The target is the TIR-like domain protein ThsB, part of the Thoeris system that defends bacteria against phages.

Target sequence: MAKRQFFYSFHYDNDVFRVQQIRNIGALEENKPVSANEWETVKKGGDAAIKRWIDDNMKYKSCLVVLIGSETASRPWVDYEIRKAWNDGKGVLGIYIHNLKCPRNGKCRQGANPFDNIYFTDGKTKLSSVVKTYNPNSFDAYNDIANNLENWIEAAISAR

Starting binder, 81 residues: MKAQVSLMKGDDYIVFEVEVELKELRKLAKKVRKLAKKKDKTRFSVILQKGNYLYYVPGEVKEGFKIYKAEVKTTDHEEYN

The two are predicted to dock like this:
Amino acid sequence: MAKRQFFYSFHYDNDVFRVQQIRNIGALEENKPVSANEWETVKKGGDAAIKRWIDDNMKYKSCLVVLIGSETASRPWVDYEIRKAWNDGKGVLGIYIHNLKCPRNGKCRQGANPFDNIYFTDGKTKLSSVVKTYNPNSFDAYNDIANNLENWIEAAISAR
Amino acid sequence: MKAQVSLMKGDDYIVFEVEVELKELRKLAKKVRKLAKKKDKTRFSVILQKGNYLYYVPGEVKEGFKIYKAEVKTTDHEEYN
């Protein structure tokens, strides 16, 4: 498979272990999910600096992957990340991660679909009507993701 | 080997990597807890992969931490001492 660079969007406090499991699958080159030892400096610049940081880190990525845990849809910058990726013509998809276990608290509850919060200009059609979300198998979520992640990302890119 | 360290308060986070040997992971976690307090964060984590295991330290500044040794694919785990 051709290697893709993509931007992960996830709730950092809740889901870091589950995200590390996905990084271990190793289907895609490098690219740590939103990670910078410079975040404190960016925050001091306010919203404009945060938006620019997101723009810069997404610029050369082909796809936004939203990793949907219990609290992901309420994350402050998730709507901006989704709108930016979509409007730039990038692939966009969601993967529910609540069936990946965490040693601290096991599986978690299914979170809201963050694409339900974004509408096309007609004010009626939700972005969720065209952005696919995948809900991995509850028996073996890790291998379900491992077997399908590349195909899901390529489908999202090809849909653009 | 490299451990990923996160210091967190809601969506306010600092992430960096530290070179560490597995036998020093508990000492690192104690230092990370102190650093999280200094940076006005409430939670922290350290995560380190060795082979098929993730060594995961979810911590709270007020409550402390445990270290989990977890199989990366299944999350079958035990406390690591």

The site on ThsB centres on a nonpolar patch formed by V16, F17 and P103, bordered by the polar Q20, Q21 and N24. Nearby loops contribute Y12, D13, K32 and R104, and a helix adds W39, E40 and K43. The minibinder meets this surface mainly with its strands.

All structures and binding effects here are computer predictions, not measurements. Each trial makes replacements in the template, meaning the best design so far, which is initially the starting binder.

## Trial 1: D12E+A70V

True or false: the D12E+A70V variant and the template are predicted to bind about equally?

Result: False; the variant is predicted to bind far worse. In the template, D12 on strand 2 forms a salt bridge with target K43, and A70 on strand 5 rests against target F17. Both replacements keep the chemistry but add size. Valine may crowd the target's ring, though the variant cannot be placed reliably and either change could be responsible.

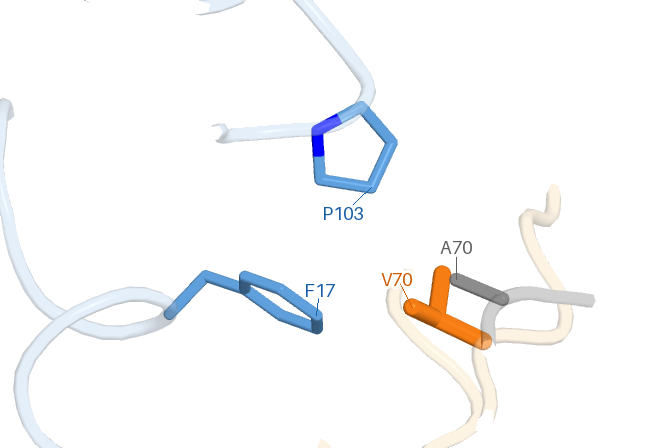
A70V beside target F17 and P103, with the old side chain gray, the new one orange and target residues blue. Each close-up shows one of several predicted models, with close polar atoms joined by dashes; some don't hold up in repeat predictions, and the text doesn't count them.

## Trial 2: E17D+K73N

Does E17D+K73N enhance predicted affinity over the template?

Result: No, it is greatly diminished. Binder E17 on strand 2 pairs with target K32, while the binder's loop residue K73 lies against target Y142. Shorter side chains might fall short of these partners, but there is no dependable model of the new complex to check.

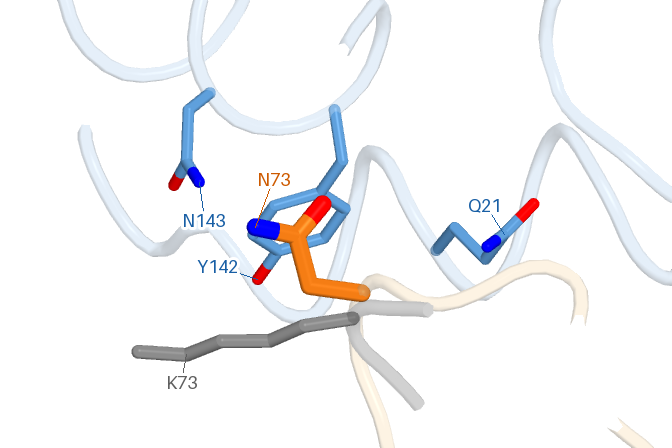
K73N overlaid on the template's pose, near target Q21, Y142 and N143.

## Trial 3: R43Y+K73L

Does R43Y+K73L sacrifice binding strength?

Result: Yes, predicted strength falls sharply. Binder R43 on strand 3 forms a salt bridge with target D13, despite sitting near the positive target R104. Tyrosine gives up that charge, and leucine alters the side chain facing target Y142. Losing the bridge is a plausible cost, although the variant's position is uncertain.

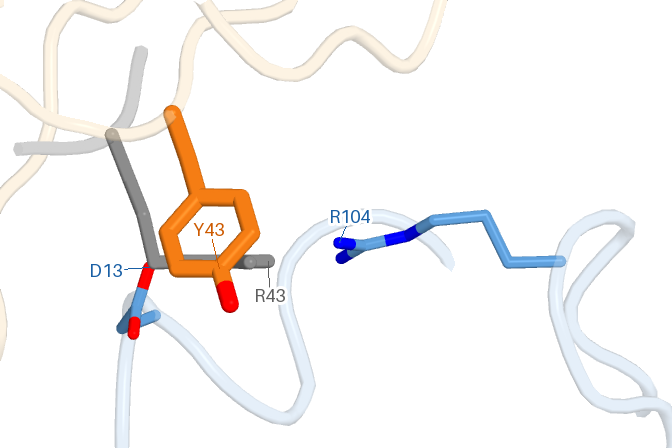
R43Y with target D13 and R104.

## Trial 4: E17N+L54P

Is it true that E17N+L54P binds about as well as the template?

Result: False; modelled binding is far worse. Binder L54 on strand 4 covers target F17 and Q20. Proline lacks a backbone NH and often distorts strands, while asparagine removes the charge that paired with target K32. Either could explain why no clear binding arrangement emerges.

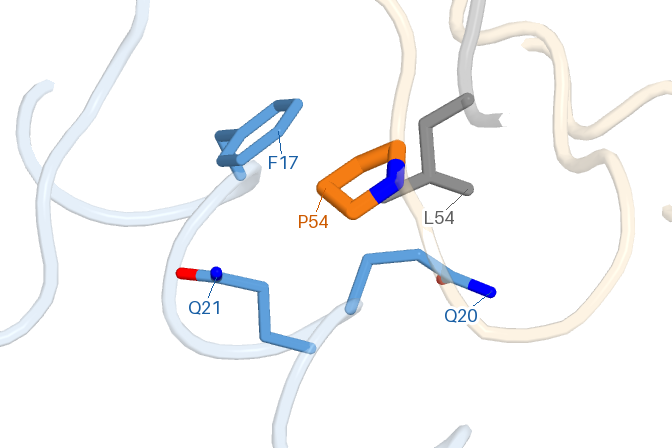
L54P overlaid on the template's pose, near target F17, Q20 and Q21.

## Trial 5: L54M+K73M

Does L54M+K73M show higher affinity than the template?

Result: No, computed affinity is much lower. Methionine keeps binder position 54 nonpolar, but may fit target F17 and Q20 less snugly than branched leucine. At position 73, it keeps a long chain for target Y142 but drops the charge. With no trustworthy placement, the cause stays open.

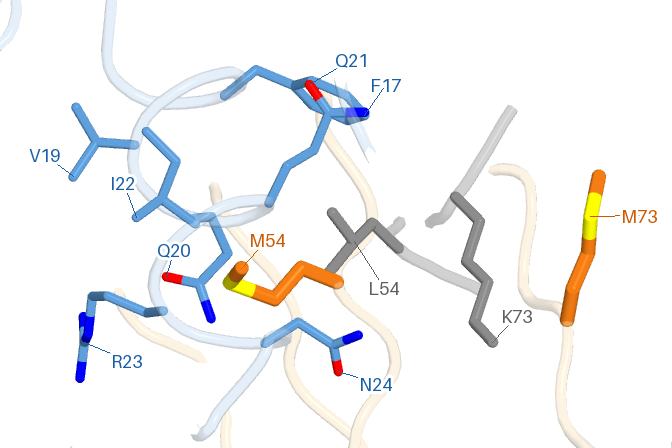
L54M+K73M overlaid on the template's pose, with target residues including F17, Q20, Q21 and N24.

## Trial 6: M8L+K73E

Does M8L+K73E give up binding strength?

Result: Yes, predicted binding is weaker. Binder L8 on strand 1 touches target D13 as methionine did, and E73 still lies against target Y142. Reversing the loop residue's charge may matter, but the contacts do not explain the decline.

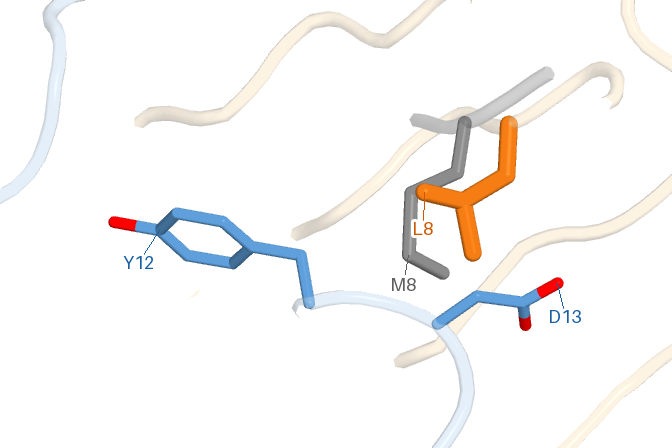
M8L next to target Y12 and D13.

## Trial 7: E17D+P58N

True or false: E17D+P58N leaves binding about the same?

Result: False; it is predicted to be far weaker. Aspartate shortens the acid that reaches target K32. On strand 4, asparagine replaces a rigid proline that leans on target R104, possibly loosening the local shape. The new contacts cannot be established.

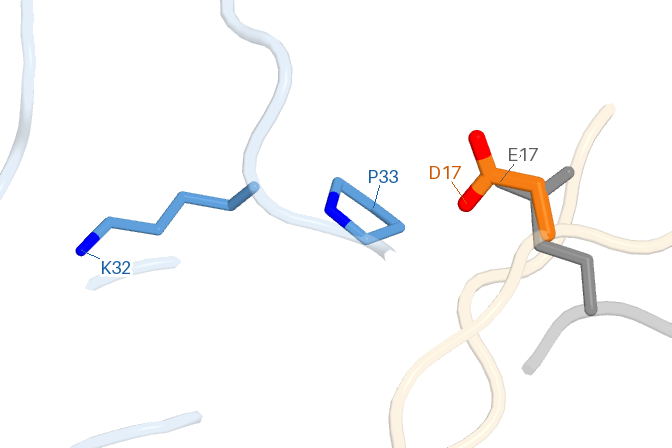
E17D near target K32 and P33.

## Trial 8: I14L+Q49N

Does I14L+Q49N improve on the template's affinity?

Result: No, expected affinity drops steeply. Binder I14 on strand 2 contacts target E40, and Q49 on strand 3 hydrogen bonds to target N24. Moving a branch and shortening an amide look conservative, yet no convincing complex results. Perhaps asparagine cannot reach, or leucine suits the strand less well.

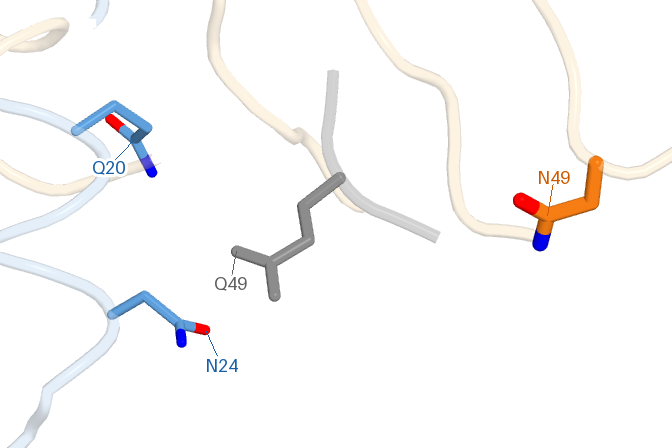
Q49N overlaid on the template's pose, near target Q20 and N24.

## Trial 9: P58D+T75L

Does P58D+T75L cost binding strength?

Result: Yes, the predicted cost is large. Binder T75 on strand 6 nestles among target F17, K101, C102 and P103, hydrogen bonding to target Q21 and the K101 backbone. Leucine has no hydroxyl for such bonds. Aspartate at 58 could in principle attract target R104, but the pair yields no reliable binding geometry.

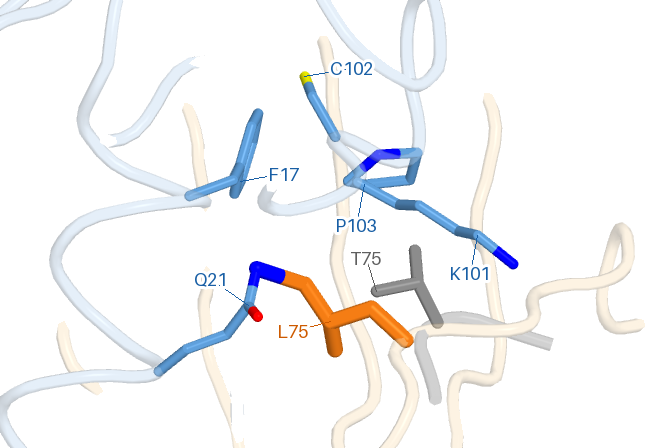
T75L among target F17, Q21, K101, C102 and P103.

## Trial 10: E17Q+V72T

Is it true that E17Q+V72T roughly matches the template?

Result: False; computed binding is far poorer. The binder's loop residue V72 touches target Q21 and N24, and its backbone hydrogen bonds to that glutamine. Threonine makes this spot more polar, while E17Q neutralizes the partner of target K32. Shapes hardly change, suggesting that chemistry matters, but the variant's placement is unresolved.

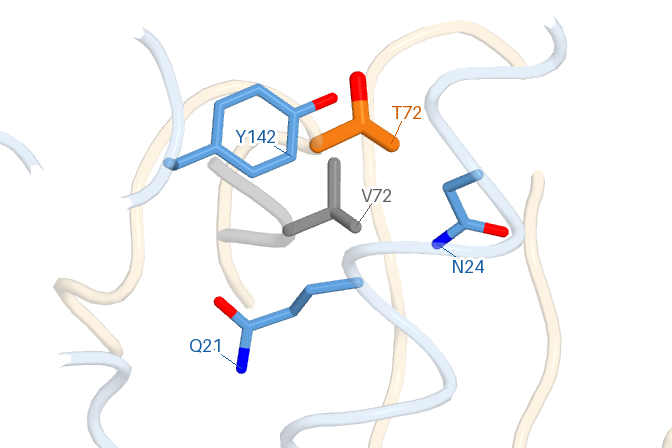
V72T with target Q21, N24 and Y142.

## Trial 11: M8V+F16N

Does M8V+F16N show enhanced affinity over the template?

Result: Yes, predicted affinity is enhanced. Binder V8 keeps the contact with target D13. On strand 2, F16 only grazed target N37, and N16 similarly grazes target A36, so the contacts explain little. Valine's preference for strands may help, as may shedding an underused aromatic ring. Both replacements enter the template.

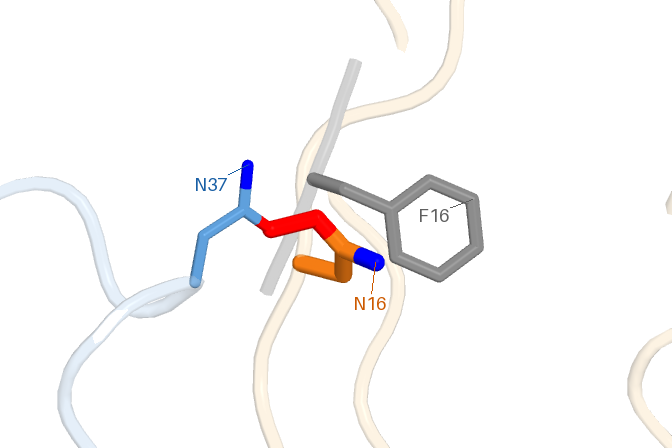
F16N beside target N37.

## Trial 12: A70W+T75Y

Does A70W+T75Y sacrifice any of the new template's strength?

Result: Yes, modelled binding is much weaker. Binder A70 and T75 both sit against target F17, where two large aromatic rings probably lack room. Tyrosine is also unlikely to reproduce threonine's bonds to target Q21 and K101. The variant has no credible bound position.

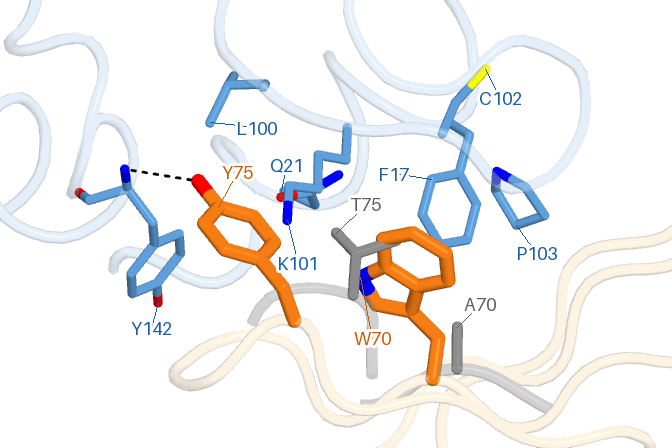
A70W+T75Y with target residues including F17, Q21, K101 and P103.

## Trial 13: I47M+L54F

True or false: I47M+L54F and the template bind about equally?

Result: False; the variant is expected to bind far worse. Binder I47 on strand 3 and L54 on strand 4 both press against target F17 and Q20. The replacements remain hydrophobic, so shape probably matters here too, though the modelled complex is too uncertain to show how.

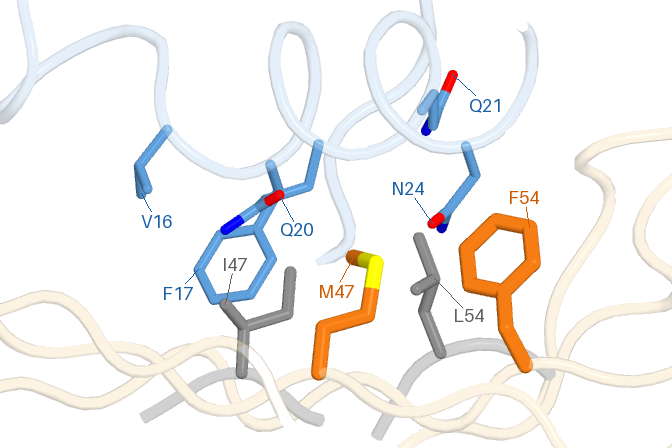
I47M+L54F around target V16, F17, Q20, Q21 and N24.

## Trial 14: S45N+H77Y

Does S45N+H77Y raise affinity above the template's?

Result: Yes, computed affinity rises. Binder S45 on strand 3 only brushed target V16; the longer asparagine settles against it and hydrogen bonds to target D13. On strand 6, Y77 keeps histidine's contact with target P103.

Elsewhere, binder S6 gains a hydrogen bond to the backbone of target Y12, and binder K39 a salt bridge with target E40, while binder Y56 loses touch with target C102. The added polar contacts may explain the gain, but neither replacement is tested alone. Both join the template.

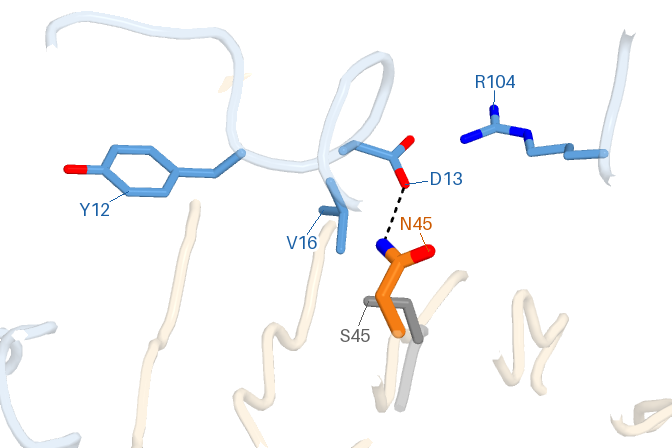
S45N with target Y12, D13, V16 and R104.

## Trial 15: D12H+V72N

Does D12H+V72N weaken binding?

Result: Yes, predicted binding weakens greatly. Binder H12 loses the salt bridge with target K43 and scarcely reaches it. Binder N72 hydrogen bonds to target N24, but gives up valine's packing and the backbone bond to target Q21.

The binder also loses the S6 bond to target Y12, the Y13 backbone bond to target W39 and the K39 bridge to target E40. New hydrogen bonds, from binder Q4 to target Y12 and the binder's F44 backbone to target R104, apparently cannot compensate.

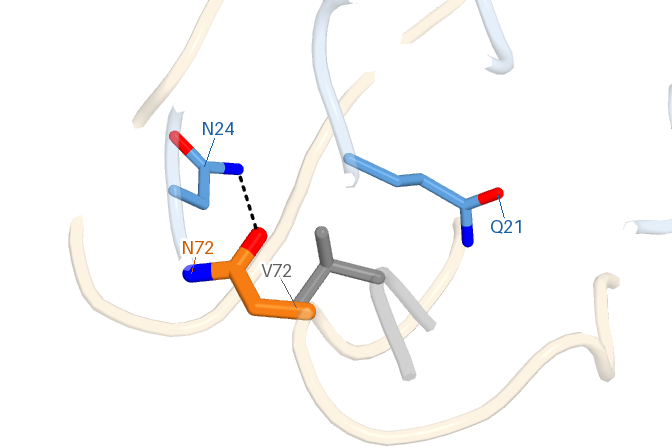
V72N beside target Q21 and N24.

## Trial 16: V15W+R43Y

Is it true that V15W+R43Y binds on a par with the template?

Result: False; it is predicted to bind far worse. Binder V15 on strand 2 sat against target Y12. Tryptophan instead meets target K32 and P33, with a backbone hydrogen bond to target A36. Binder Y43 loses the salt bridge and only skims target D13 and R104.

The binder shifts, bringing its N45 and P58 against target F17 and breaking its polar links to target Y12, W39 and E40. Added bulk and lost charge may both contribute.

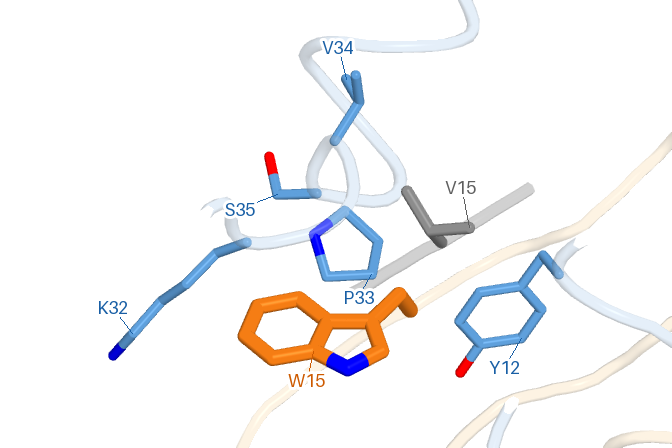
V15W near target Y12, K32, P33, V34 and S35.

## Trial 17: E17L+Y56D

Does E17L+Y56D bind more tightly than the template?

Result: No, modelled affinity is greatly diminished. By now binder E17 only brushes target P33, so its earlier salt bridge seems dispensable. Binder Y56 on strand 4, however, spans target V16, F17 and P103. Putting a small charged group against that nonpolar patch is the likelier problem, although no reliable structure confirms it.

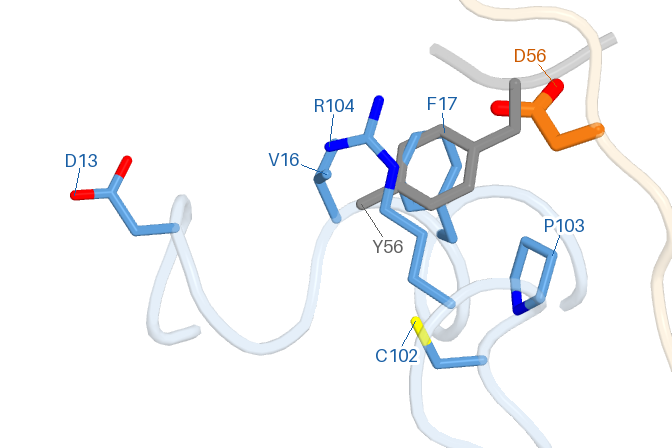
Y56D with target residues including V16, F17 and P103.

## What ThsB wants from a binder

The best design is the template from trial 14, carrying M8V+F16N+S45N+H77Y. It is predicted to bind far better than the starting binder, with a confidently modelled interface.

Final sequence: MKAQVSLVKGDDYIVNEVEVELKELRKLAKKVRKLAKKKDKTRFNVILQKGNYLYYVPGEVKEGFKIYKAEVKTTDYEEYN

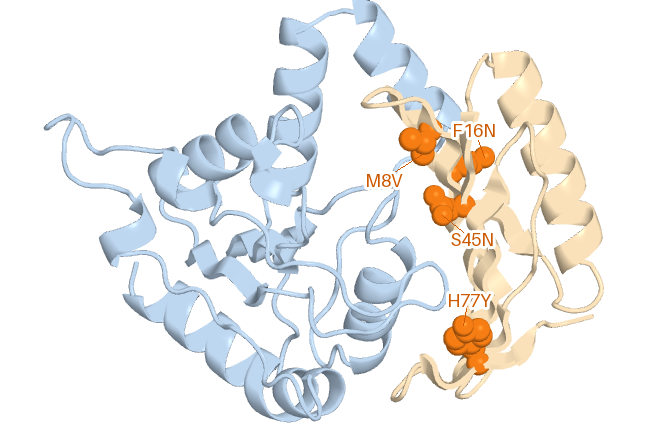
The final complex, with the target pale blue, the binder pale orange and side chains that differ from the start as orange spheres.

The predictions favor a closely fitted nonpolar cover for target V16, F17 and P103, built from branched I47 and L54, aromatic Y56 and small A70 on the binder. Beside these, binder T75 supplies a compact hydroxyl for target Q21 and the K101 backbone, V72 fits against target Q21 and N24, and Y68 and Y77 meet target P103.

Around that core, they favor matched polar partners: binder R43 and N45 for target D13, Q49 for target N24, D12 for target K43, and K39 for target E40. Compact valines at binder positions 8 and 15 sit against target D13 and Y12, respectively.

Because the replacements come in pairs, lessons about single positions are inferences. Still, the predictions argue against enlarging binder positions 15, 70 and 75, reshaping 47 and 54, making 72 polar, placing an acid at 56 or removing the charges at 12 and 43. Every variant replacing binder P58 or K73 also fares worse. Where the fit is already close, even a similar side chain can carry a large predicted cost.